Side-chain swaps in a minibinder against an NAD(P)-dependent oxidoreductase

The target is an NAD(P)-dependent oxidoreductase from Alloalcanivorax venustensis.

Target sequence: LEFRRVLFRSGAGSIGREIAAVLGGLGMEVVGTARRARQDSAFARVHRQEDLPALLGDADYVIVAAPLTDDTRGLFDDRHFRLMKPGAVFINVGRGAVVRTGALLGALDSGRLAGAALDVFEEEPLPPEHPLWRYPNVMLSAHMAGDFVGWRRALGDQFVDNFQRWRRGQPLANPVDKARGYGRR

Starting binder: MRELEKEAAKEMGKQMKKFRDPSLLEKVDKMSEEELEELKEKLESLSPKAQRIFMIIFFIALRQ

Every structure and binding outcome here is a computed prediction, and nothing has been measured.

1. How is predicted binding affected by K49W? Negatively, so the starting binder remains the working design. Binder Lys49 rests against target Ile15, close to the like charge of target Arg95. Tryptophan removes that repulsion and adds target Val93, while binder Leu36 loses target Phe159. The local contacts look favorable and do not explain the decline.

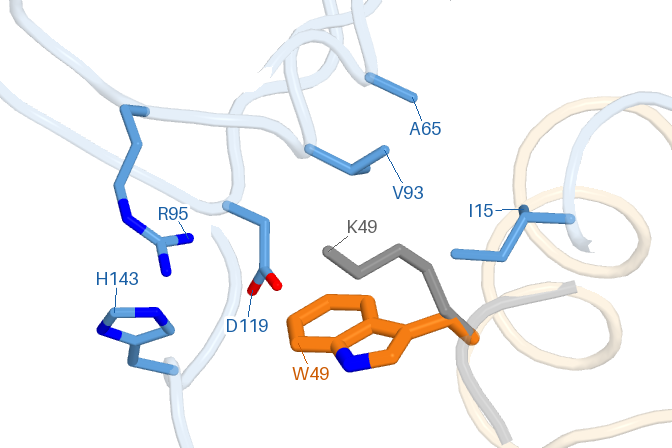
K49W, with the old side chain gray, the new one orange and target residues, including Ile15, Val93 and Arg95, blue. Throughout, dashed lines are the polar contacts of just the one model drawn; a bond that most other predictions lack is treated as absent in the text.

2. Does Q51L sacrifice binding strength? No, predicted strength is preserved, though the swap is not kept. Binder Gln51 touches target Leu155, and leucine reaches target Trp151 and Arg152 as well. Nearby binder residues also gain contacts, but a broader footprint brings no clear advantage here.

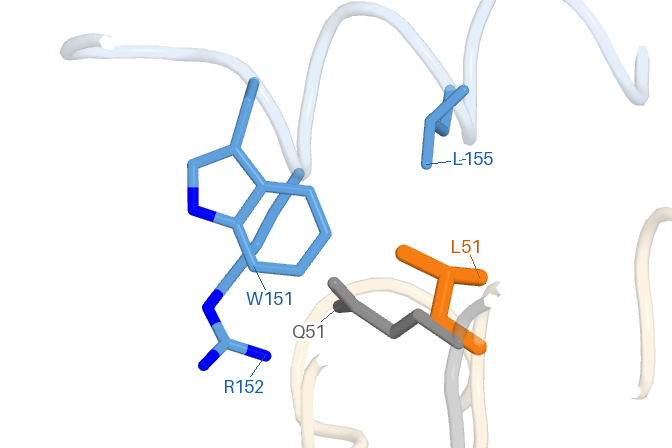
Q51L beside target Trp151, Arg152 and Leu155.

3. Following I53M, how does the binder compare with the working design? It is predicted to bind far worse, and the swap is dropped. Binder Ile53 sits among target Phe8, Ile19, Ile63 and Val93. With methionine, the binder cannot be placed reliably, which suggests that this hydrophobic pocket prefers a compact, branched side chain.

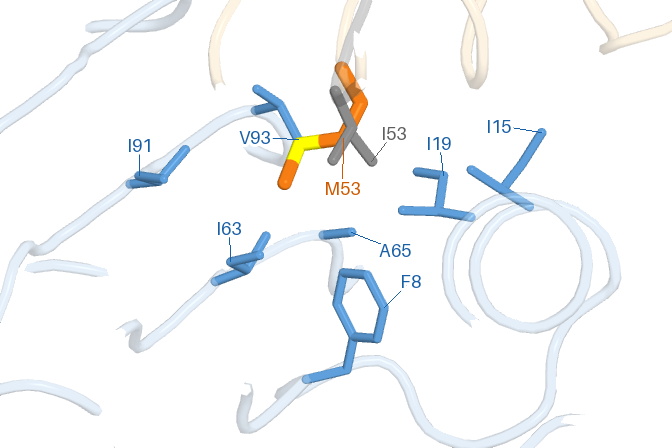
I53M among target Phe8, Ile19, Ile63 and Val93.

4. Could K49Y boost the binder's affinity? No, it is expected to reduce binding, so binder Lys49 stays. Tyrosine keeps the contact with target Ile15 and removes the charge near target Arg95, while binder Leu36 again loses target Phe159. Both aromatic replacements fare worse, so this spot may suit a slender, flexible chain.

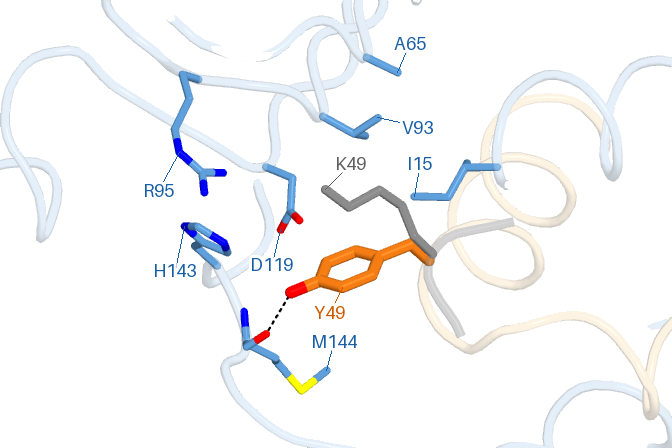
K49Y near target Ile15, Val93 and Arg95.

5. How does L24K/L62F affect binding? Negatively in the prediction, and neither swap is kept. Binder Leu24 lies against target Leu26, whereas lysine finds no lasting partner. At binder position 62, phenylalanine keeps target Trp166 but trades Asn162 and Leu172 for Leu1 and Phe163. The binder shifts, and its Asp29 loses a salt bridge to target Arg167. Either swap could be responsible.

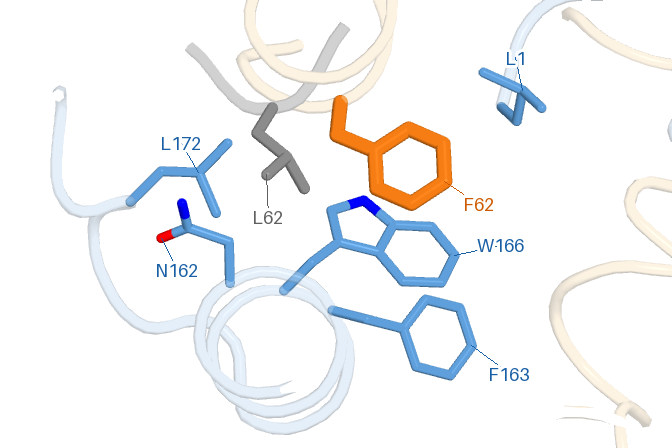
L62F with target Leu1, Asn162, Phe163, Trp166 and Leu172.

6. Does I60F cost binding strength? No, modelled strength improves, and the swap enters the working design. Binder Ile60 touches only target Met139, while phenylalanine also covers target Val89, Gly115 and Ala116. The ring probably fills a surface that isoleucine leaves open. Some contacts lapse elsewhere, including binder Leu36 with target Phe159, so that loss need not be decisive.

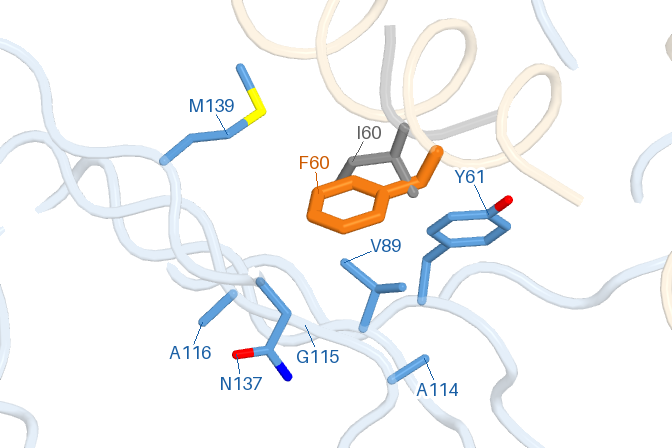
I60F against target Val89, Gly115, Ala116 and Met139.

7. After V28S, how does the binder compare with the working design? Its predicted binding is far worse, and binder Val28 stays. Valine nestles against target Phe159 and Phe163, while the serine variant has no dependable bound arrangement. A small polar group is probably a poor partner for these aromatic rings.

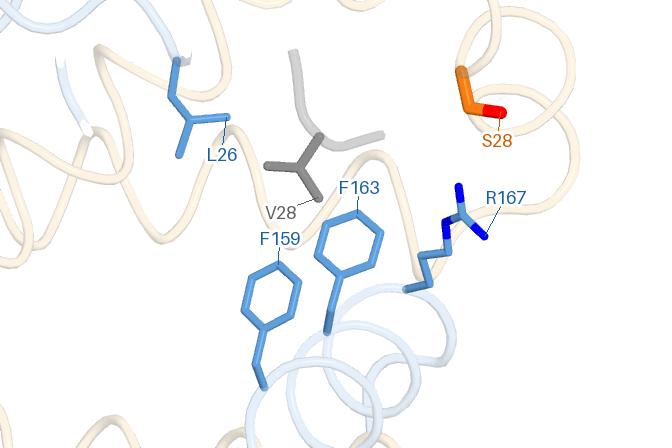
V28S, with the variant laid onto the earlier design's pose, near target Phe159 and Phe163.

8. Could L25K/I53W strengthen binding? No, computed binding falls sharply, and both swaps are discarded. Binder position 25 still touches target Trp166 as lysine. Binder Trp53 keeps target Ile19 and Val93 but exchanges Phe8 and Ile63 for Ile15 and Ala65. The binder moves, breaking its salt bridge to target Arg167. Tryptophan may be too bulky for the pocket, though this round does not isolate it.

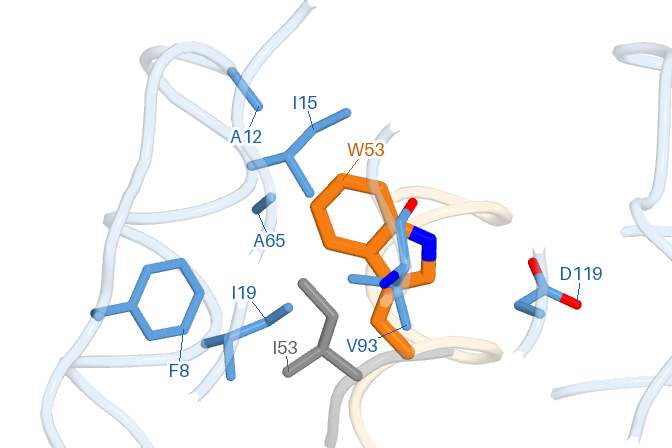
I53W among target Phe8, Ile15, Ile19, Ala65 and Val93.

9. How is predicted binding affected by R52K? It isn't, really, and binder Arg52 is retained. Lysine preserves arginine's salt bridge to target Asp119 and adds a hydrogen bond to the backbone of target Ser141. Either positive side chain appears to serve.

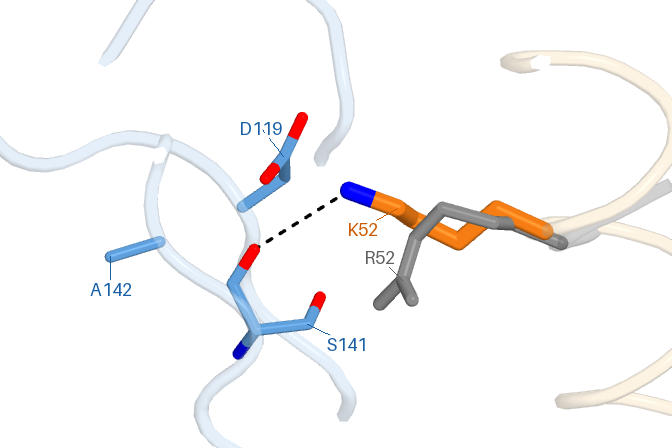
R52K beside target Asp119, Ser141 and Ala142.

10. Does R20Y sacrifice binding strength? Yes, predicted strength drops, so the swap is rejected. Arg20, in a binder loop, makes a backbone hydrogen bond to target Arg4. Tyrosine lies against target Trp166 instead, and that aromatic contact apparently does not compensate for the lost polar one.

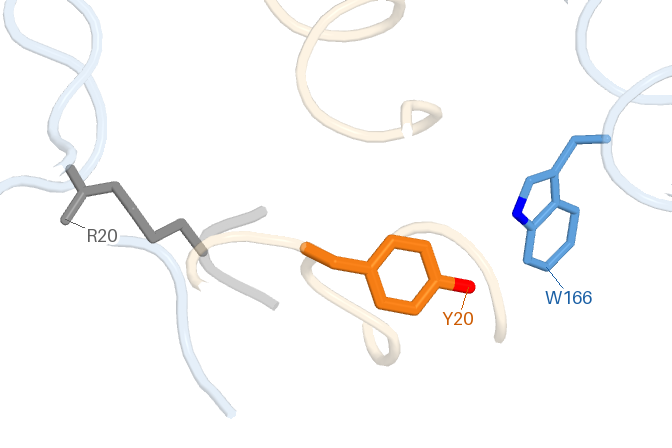
R20Y near target Trp166, with the old binder laid onto the new pose.

11. Following R52F/F54M, how does the binder compare with the working design? It is predicted to bind comparably, and neither swap carries forward. Binder Phe52 gives up the salt bridge to target Asp119 and meets target Val93 and Ser141. Binder Met54 keeps target Val22 and Leu23 but trades Leu26 and Phe159 for Ile19. The salt bridge may be dispensable, or the swaps may offset each other.

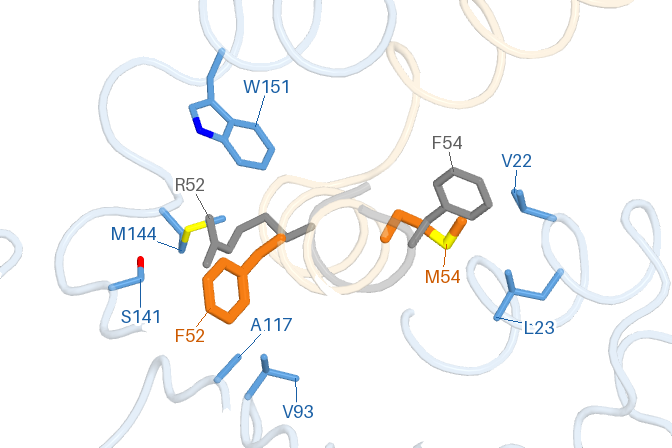
R52F/F54M with target Val22, Leu23, Val93 and Ser141.

12. Could E44D/F54I boost affinity? Yes, it is expected to, and both swaps join the working design. Binder Glu44 leans on target Gly156, whereas the shorter aspartate hydrogen-bonds to the backbone of target Leu155 and Gly156, still near the like charge of Asp157. Binder Ile54 keeps target Val22 and Leu23 and exchanges Leu26 and Phe159 for Ile19 and Leu155. Binder Met12, Met16 and Phe19 also gain target Trp166. Backbone bonding, a better hydrophobic fit or both could explain the gain.

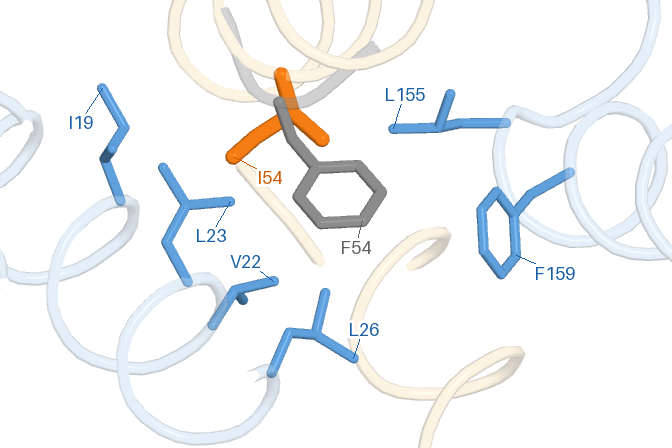
F54I among target Ile19, Val22, Leu23 and Leu155.

13. How does I57Y affect modelled binding? Positively, and the swap is kept. Binder Ile57 touches target Met28 and Tyr61, and tyrosine holds both while extending to target Leu23. Elsewhere, binder Leu25 gains target Phe159 and Phe163. The larger ring probably fills its hydrophobic patch more completely.

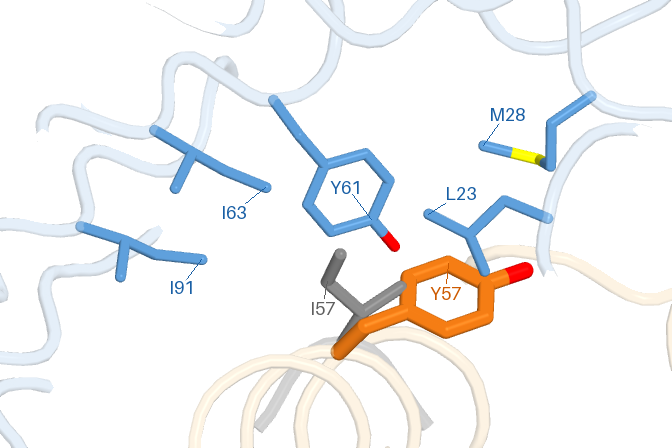
I57Y beside target Leu23, Met28 and Tyr61.

14. Does R20F/F58L give up binding strength? Yes, a great deal in the prediction, and both swaps are dropped. In the working design, binder Arg20 now hydrogen-bonds to target Arg4, Tyr61 and the backbone of Asp60 and Gly87. Binder Phe58 sits against target Leu26, Leu155 and Phe159. The variant has no trustworthy placement, so lost polar bonds and reduced packing both remain possible causes.

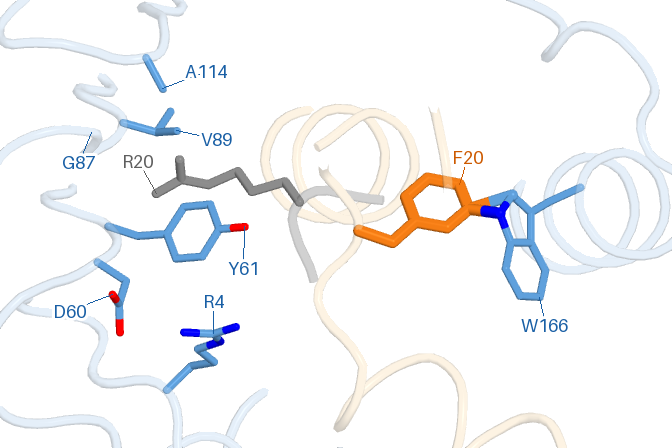
R20F with target Arg4, Asp60, Tyr61 and Gly87.

15. With A50S, how does the binder compare with the working design? Its computed binding is about the same, so binder Ala50 stays. Alanine touches target Glu18, and serine adds a hydrogen bond to it. That bond may only repay the cost of drawing the polar groups away from water.

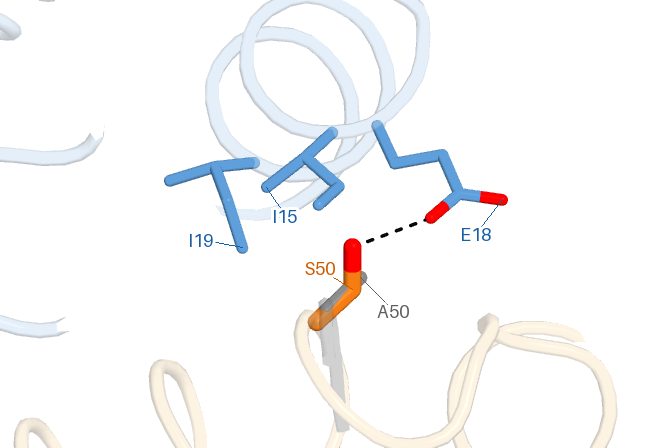
A50S near target Ile15, Glu18 and Ile19.

16. Could K40I tighten binding? No, it is predicted to weaken it greatly, and the swap is rejected. Binder Lys40 lies along target Gly156, Asp157 and Val160 and forms a salt bridge with Asp157. Isoleucine keeps the other contacts but loses Asp157 entirely, and binder Leu25, Leu36 and Leu43 each lose some packing. The charge pair probably helps hold this helix in place.

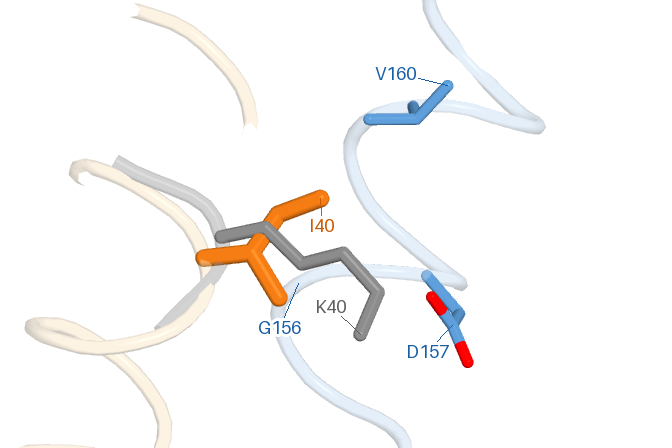
K40I beside target Gly156, Asp157 and Val160.

17. How is predicted binding affected by R20V? Very negatively, so binder Arg20 stays. Valine loses the hydrogen bonds to target Arg4, Asp60, Tyr61 and Gly87 and only grazes target Trp166 as the binder shifts. Together with the tyrosine and phenylalanine variants, this suggests that the loop needs arginine's long, hydrogen-bonding side chain.

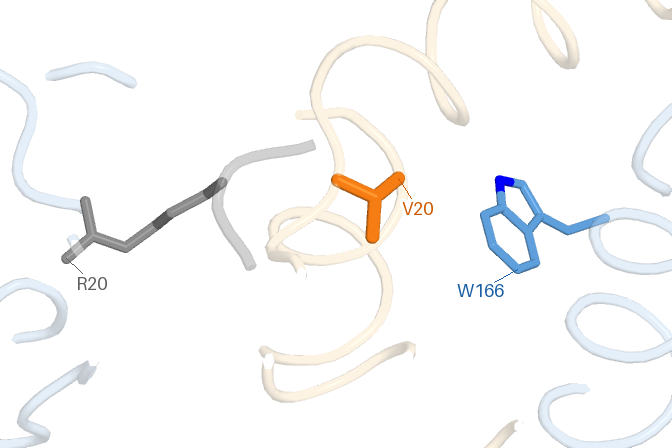
R20V near target Trp166, with the old binder laid onto the new pose.

18. Does I53M/F60I sacrifice binding strength? Yes, predicted strength falls steeply, and neither swap is kept. Binder Ile53 sits among target Ile19, Ile63 and Val93, and binder Phe60 covers target Val89, Gly115, Ala116 and Met139. The variant yields no reliable complex to inspect. The result agrees with round 3, where Met53 alone is damaging, and round 6, where Phe60 outperforms isoleucine.

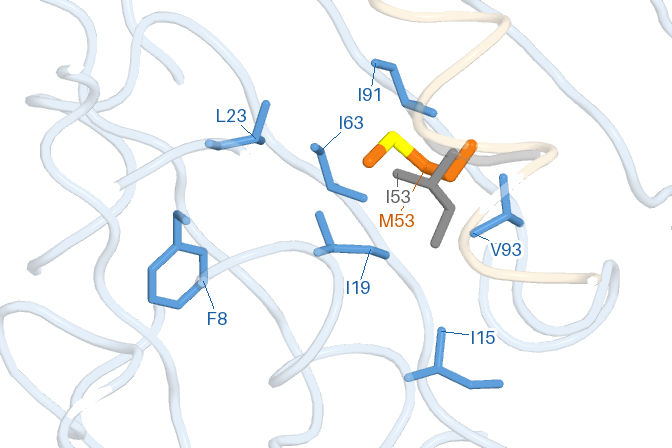
I53M among target Ile19, Ile63 and Val93.

The best design overall carries E44D/F54I/I57Y/I60F. It is predicted to bind far better than the starting binder, and its interface is modelled with confidence.

Final binder: MRELEKEAAKEMGKQMKKFRDPSLLEKVDKMSEEELEELKEKLDSLSPKAQRIIMIYFFFALRQ

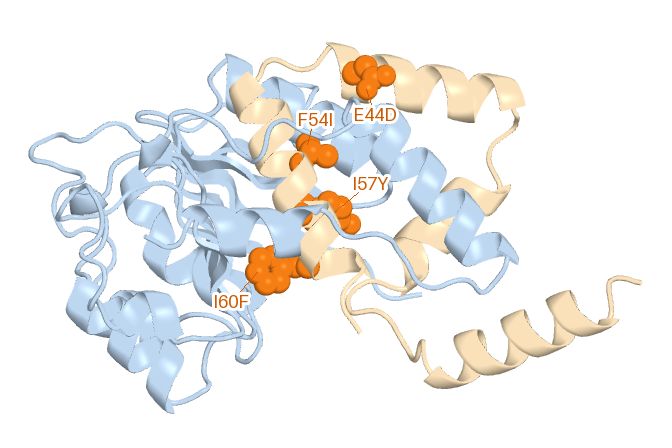
The whole final complex, with the target pale blue, the binder pale orange and the side chains that differ from the start as orange spheres.

The predictions favor a binder whose last helix presents closely fitted hydrophobic side chains. That means a compact, branched Ile53, with aromatic rings at position 57, toward target Leu23, Met28 and Tyr61, and at position 60, toward target Val89 and Met139. Binder Val28 supplies a nonpolar partner for target Phe159 and Phe163. The favored polar anchors are binder Arg20, bonded around target Tyr61, and binder Lys40, paired with target Asp157. Binder Asp44 and Ile54 are favored together, with their separate effects unknown.

Binder positions 50, 51 and 52 tolerate the swaps tried, without clear benefit. The predictions disfavor aromatic rings at binder position 49, methionine and possibly tryptophan at 53, serine at 28, and hydrophobic or aromatic replacements for Arg20, as well as isoleucine in place of Lys40.